# Designing a minibinder against a bacterial MazG-like protein

The starting design is an 82-residue minibinder that lays its second and third helices against a largely helical face of a bacterial NTP pyrophosphohydrolase MazG-like domain-containing protein.

Target: MRLQTYQHWLVEYYKLRQWYDYTPFIRLNFLTEEVGELAQAVRAYEIGRDRADEPPLSQQTRLAHIQEEIGDVLNNLLILAEKYQLDLAVIMQENQRKLTQRLEGKA

Starting binder: SELERAYEEGKRRLRSFEGLTPEEREIFLTTLRKTYERGKGYEDAADAGEHPEINEALVKFAIFQSKLVVANAENLIRYKQQ

Computed backbone of the complex, before any changes:
């Protein structure tokens, strides 16, 4: 599935759930929450501890949790980009140009 | 602890803010509580001697996130006043 196709589906899904119209500051709040959840999932994977009050989980389950939280972070970024009418292809091209210039300049 | 102080201060501020709808206030309070719960787990692990350097760093991360939740709520209020 192409990323832009996913983003367009995601926008319609968020509109149906009445999540699309949240202000940018509410969106940033949810992004903050999902980054925290991702940090916890990474901790569980790397040092073998999910939460003090939960039974141990398999490595496979912990990796799946990381995948889920990456998706949640990505979703918030995709919605934010859409609300500011920023094209994902342009975002990636400009960032690639920046990184390529850094490498060629060897600063 | 600094973590608990950040959580209690965040709750007081979010509850006292004028200009948040009940839904908005609950959204911020929920994120703040979840942030505290994650930080508490890191703190307990560090206190138990489990990877204390890693878990102490993650406690600091949770404290930062708690302050960010409150700052975002303040900016929402400023945004509405435009």

At one end, binder I27, F28, L76 and Y79 cover the target's Y22–F30 stretch. In the middle, binder T31, K34 and R38 meet the acidic target residues E33 and E37. At the other end, the binder reaches target R43, I47 and R49.

All structures and binding changes here are computed, and none has been checked by experiment. Each mutant is built on the best design so far, called the baseline, and swaps always name binder residues.

## Q65S

Where does Q65S stand against the baseline in predicted binding? Level with it. On helix 3, glutamine packs against target T32 and hydrogen-bonds to its backbone, while the shorter serine only grazes it. That bond seems dispensable, and the baseline stays.

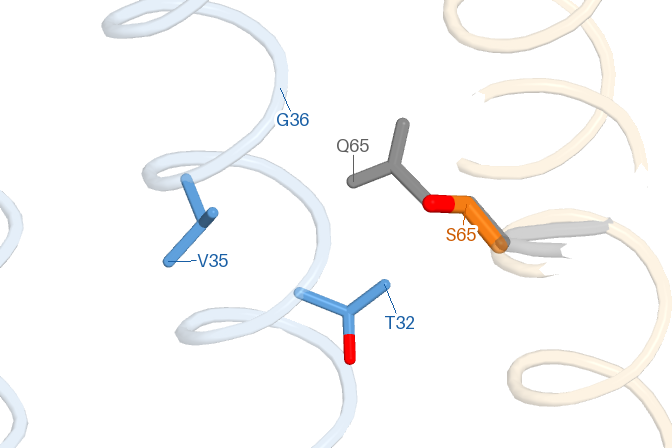
Q65S beside target T32, V35 and G36; in close-ups, old side chains are gray, new ones orange and target residues blue. Here and below, any dashes link polar atoms that lie close in one sampled model; only those that persist from model to model count as bonds in the text.

## I27F+T31Q+N75F

Does predicted binding rise after I27F+T31Q+N75F? No, it falls. In the baseline, I27 rests on target Y22, I26 and F30, T31 hydrogen-bonds to target N29 and E33, and N75 touches target F25. The mutant cannot be placed reliably, so no single swap can be blamed, and all are dropped.

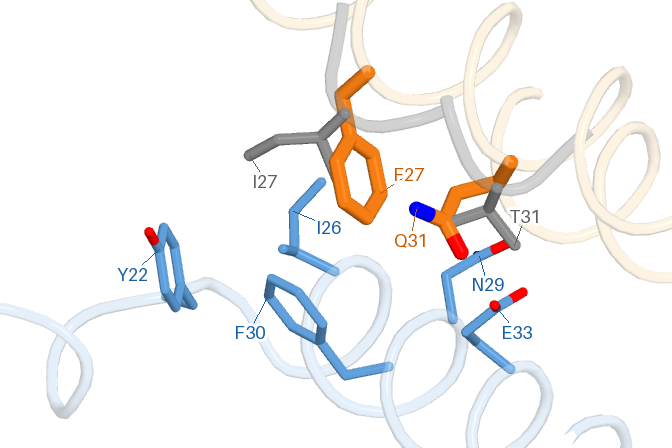
I27F and T31Q with target Y22, I26, N29, F30 and E33.

## I27L

Is the I27L mutant predicted to hold the target more tightly? Seemingly not; its grip loosens, and its position on the target becomes uncertain. Leucine is as hydrophobic as isoleucine but branches farther out, so the patch of target Y22, I26 and F30 may be sensitive to shape. I27 stays.

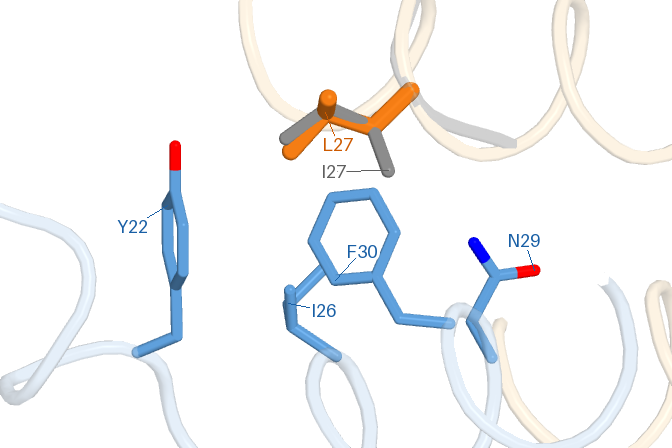
I27L, laid onto the earlier design's pose, with target Y22, I26, N29 and F30.

## T31K

Is T31K predicted to be beneficial, detrimental or neutral? Detrimental. Lysine might seem a natural partner for target E33, but no trustworthy arrangement emerges. It may be too long for the spot on helix 2 where threonine bonds to target N29 and E33. The swap is dropped.

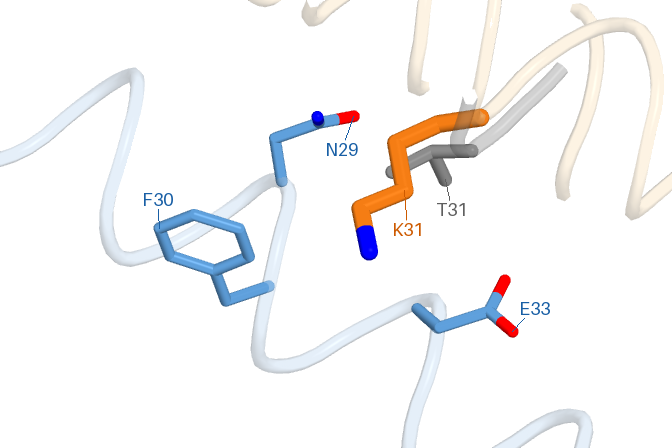
T31K with target N29, F30 and E33.

## L76N

Is the L76N mutant expected to bind less or more avidly than the baseline? Far more avidly. Leucine on helix 3 only packs against target T23 and I26. Asparagine keeps the I26 contact and hydrogen-bonds to T23, probably suiting this polar loop residue better. Binder E24, L68 and Y79 also gain packing, and the mutant becomes the baseline.

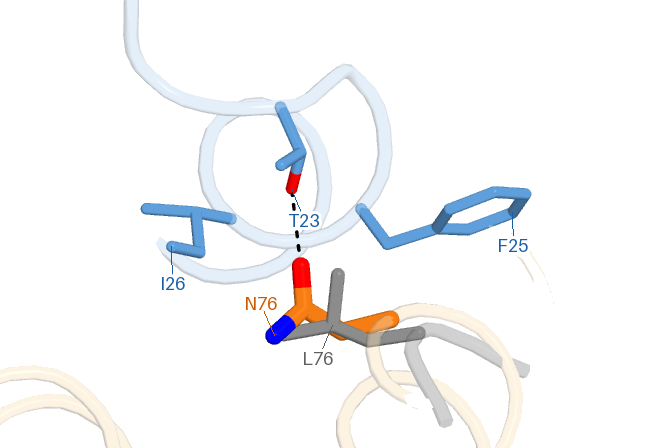
L76N with target T23, F25 and I26.

## T31Y

Does T31Y come out better, worse or tied in predicted binding? Far worse. The ring lies against target N29, F30 and E33, but threonine's hydrogen bonds vanish. Binder E23 loses its bond to target Y22, and target E33 trades its salt bridge from binder K34 to R38. Bulk here appears to upset the polar network, so T31 stays.

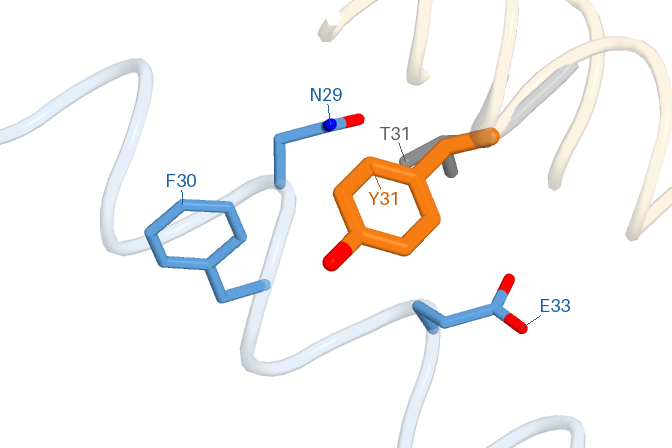
T31Y with target N29, F30 and E33.

## E23M+E24W+Q65D

Where do the predictions place E23M+E24W+Q65D? Far behind the baseline. Methionine gives up E23's hydrogen bond to target Y22 and finds no lasting partner. Tryptophan keeps E24's contact with target I26 and adds T23, while aspartate loses Q65's bond to the target T32 backbone. Binder I27 and N76 also lose packing. The cost cannot be divided among the swaps, and none is kept.

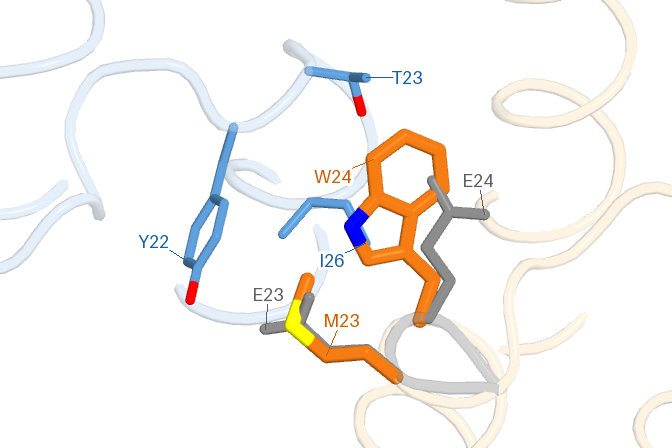
E24W and E23M with target Y22, T23 and I26.

## F61M

Does computed binding rise after F61M? No, it stays flat. Methionine on helix 3 covers target A39 as phenylalanine does, suggesting that this small hydrophobic contact needs no ring. The baseline keeps F61.

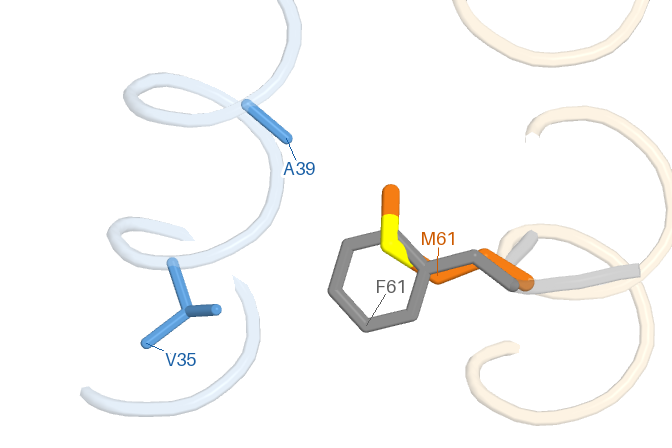
F61M with target V35 and A39.

## I27E+Q65Y+Y79L

Is I27E+Q65Y+Y79L predicted to tighten the hold? Seemingly not; the grip loosens greatly, and no dependable pose is found. The swaps replace I27 against target Y22 and F30, Q65 at the target T32 backbone, and Y79 over target T23, P24 and F25. A charge in the hydrophobic patch is a plausible cause, though it is not tested alone. The baseline stands.

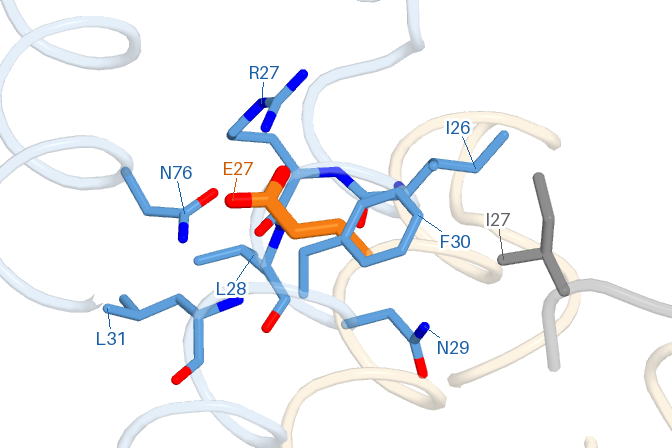
I27E, laid onto the earlier design's pose, with target residues I26 through L31 and target N76.

## A45L+E50D+L58Y

Is the modelled effect of A45L+E50D+L58Y beneficial, detrimental or neutral? Beneficial. On helix 2, the baseline's alanine only brushes target R43, whereas leucine reaches the target loop at R49, R51 and A52. In the binder's loop, E50 has no stable partner by this stage, but aspartate forms a salt bridge with target R49. Tyrosine takes over L58's packing on target R43. This mutant cannot separate their contributions, and all three enter the baseline.

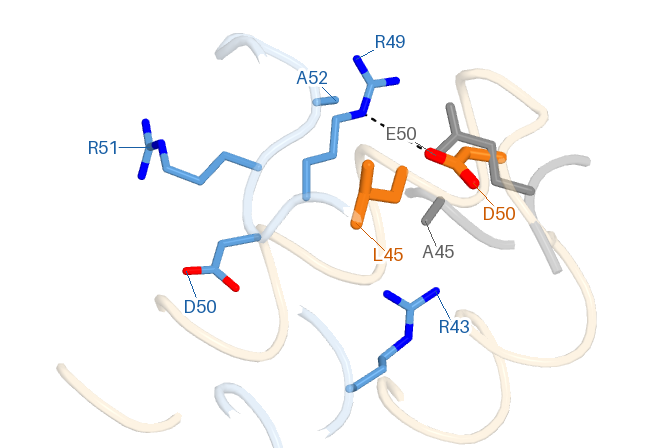
A45L and E50D with target R43, R49, D50, R51 and A52.

## L45A

Is the L45A mutant expected to bind less or more avidly? Less avidly. Alanine loses leucine's contacts with target R49, R51 and A52, and binder Y42 slips off target R43. This reversal isolates L45 as a contributor to the preceding gain, probably by covering the loop's nonpolar atoms. Leucine stays.

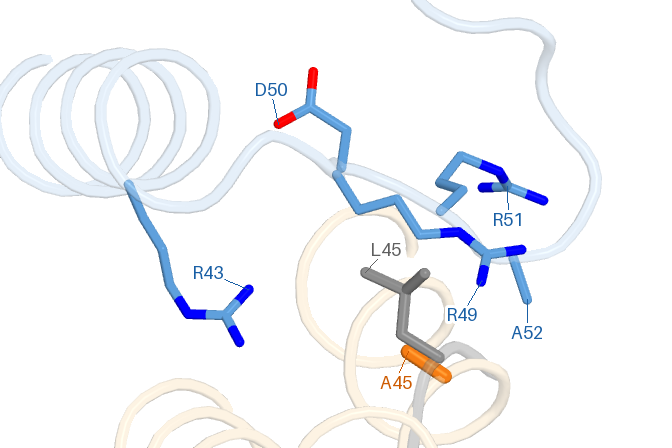
L45A with target R43, R49, D50, R51 and A52.

## I54E

Is I54E predicted to be better, worse or a tie? Worse. Isoleucine on helix 3 only skims target R43, and glutamate forms a salt bridge with it. However, binder Y42 loses its packing on target Q40 and R43, and binder K80 leaves target T23. The new charge pair apparently fails to repay those losses, so I54 stays.

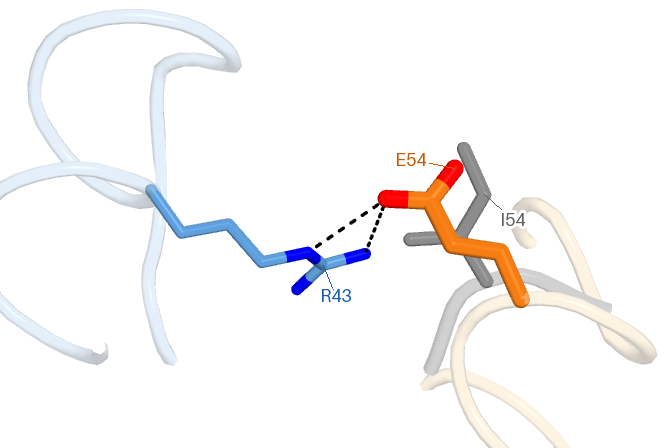
I54E with target R43.

## G41P

Where does G41P stand in computed binding? Behind the baseline. Glycine hardly touches target D50, and proline packs on target R51, but binder K34, Y42 and L45 all lose packing. Proline lacks the backbone NH that a helix relies on and may distort helix 2. It is not kept.

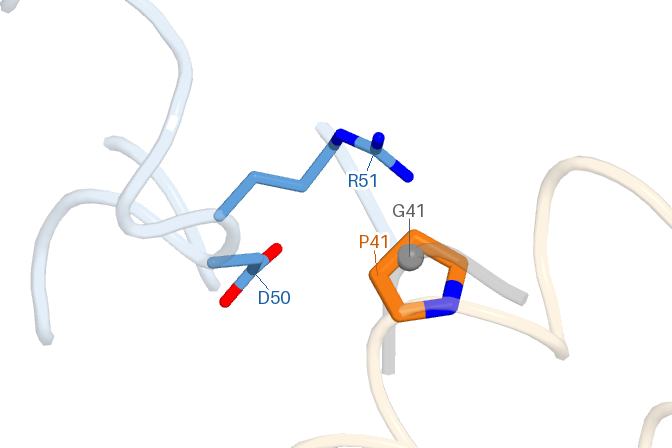
G41P with target D50 and R51.

## Y79I

Does predicted binding rise after Y79I? No, it holds steady. Isoleucine on helix 3 keeps tyrosine's contacts with target T23 and F25 but misses P24. Hydrophobic cover seems sufficient here without a ring. The baseline retains Y79.

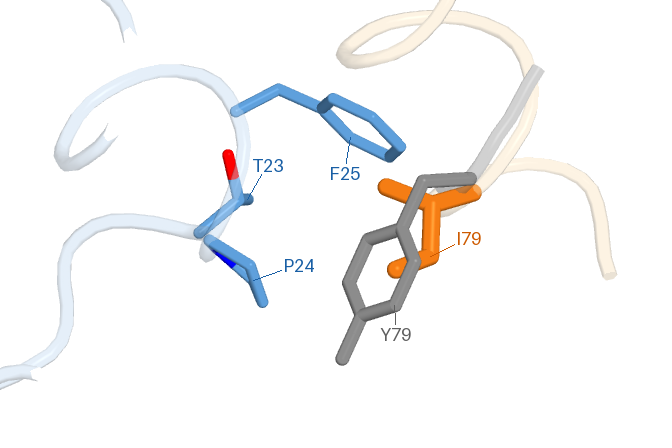
Y79I with target T23, P24 and F25.

## N72F

Is the N72F mutant modelled as holding on more tightly? Seemingly yes. Asparagine on helix 3 makes only glancing contact with target F25, L28, N29 and T32. Phenylalanine packs against L28, N29 and T32, plausibly filling a gap. Although binder K34, L68 and K80 lose some packing, this becomes the baseline.

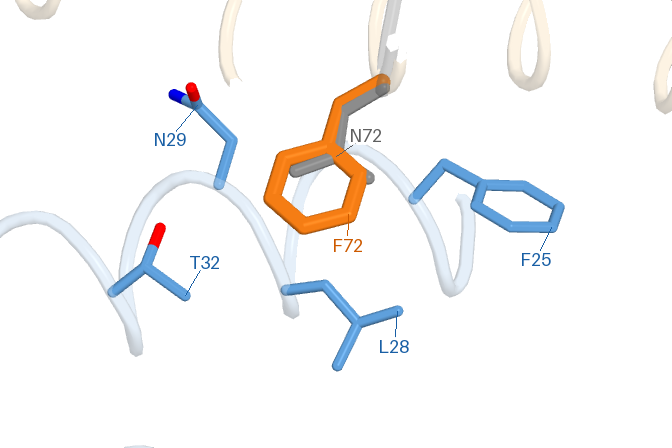
N72F with target F25, L28, N29 and T32.

## T31S

Is T31S expected to be beneficial, detrimental or neutral? Neutral. Serine loses threonine's packing but keeps the hydrogen bonds to target N29 and E33. Given the results for larger residues here, a small side chain bearing a hydroxyl seems to be what matters. The baseline is unchanged.

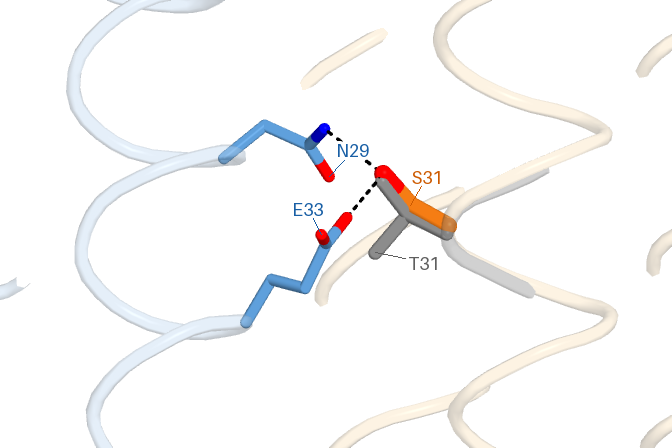
T31S with target N29 and E33.

## The final design

The best design carries A45L+E50D+L58Y+N72F+L76N. It is predicted to bind far better than the start, with a confidently modelled interface.

Final binder: SELERAYEEGKRRLRSFEGLTPEEREIFLTTLRKTYERGKGYEDLADAGDHPEINEAYVKFAIFQSKLVVAFAENNIRYKQQ

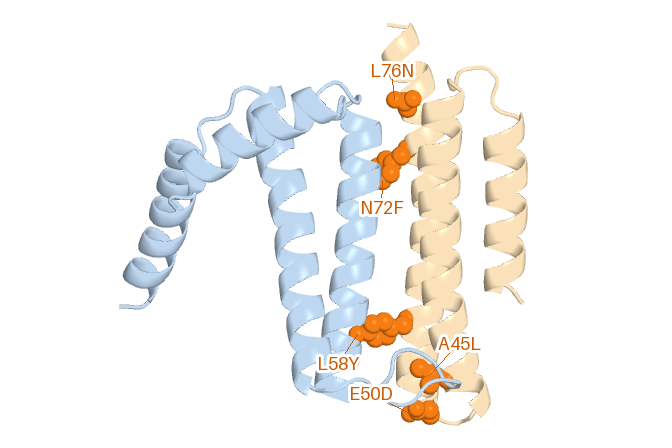
The final complex, with the target pale blue, the binder pale orange and side chains that differ from the start as orange spheres.

## What this target wants

The predictions favor hydrophobic side chains of the right shape: isoleucine at binder position 27 against target Y22, I26 and F30, leucine at 45 against the target's R49–A52 loop, and phenylalanine at 72 against target L28, N29 and T32.

They also favor compact hydrogen-bonding residues: asparagine at binder position 76 for target T23, and threonine or serine at 31 for target N29 and E33. Binder K34, R38 and D50 pair with target E33, E37 and R49, respectively, though their individual worth is untested. There is latitude at binder positions 61, 65 and 79, which tolerate methionine, serine and isoleucine, respectively.

The predictions argue against reshaping binder I27, enlarging position 31, shrinking L45, putting proline at 41, or placing glutamate at 54, where a new salt bridge comes with lost packing nearby.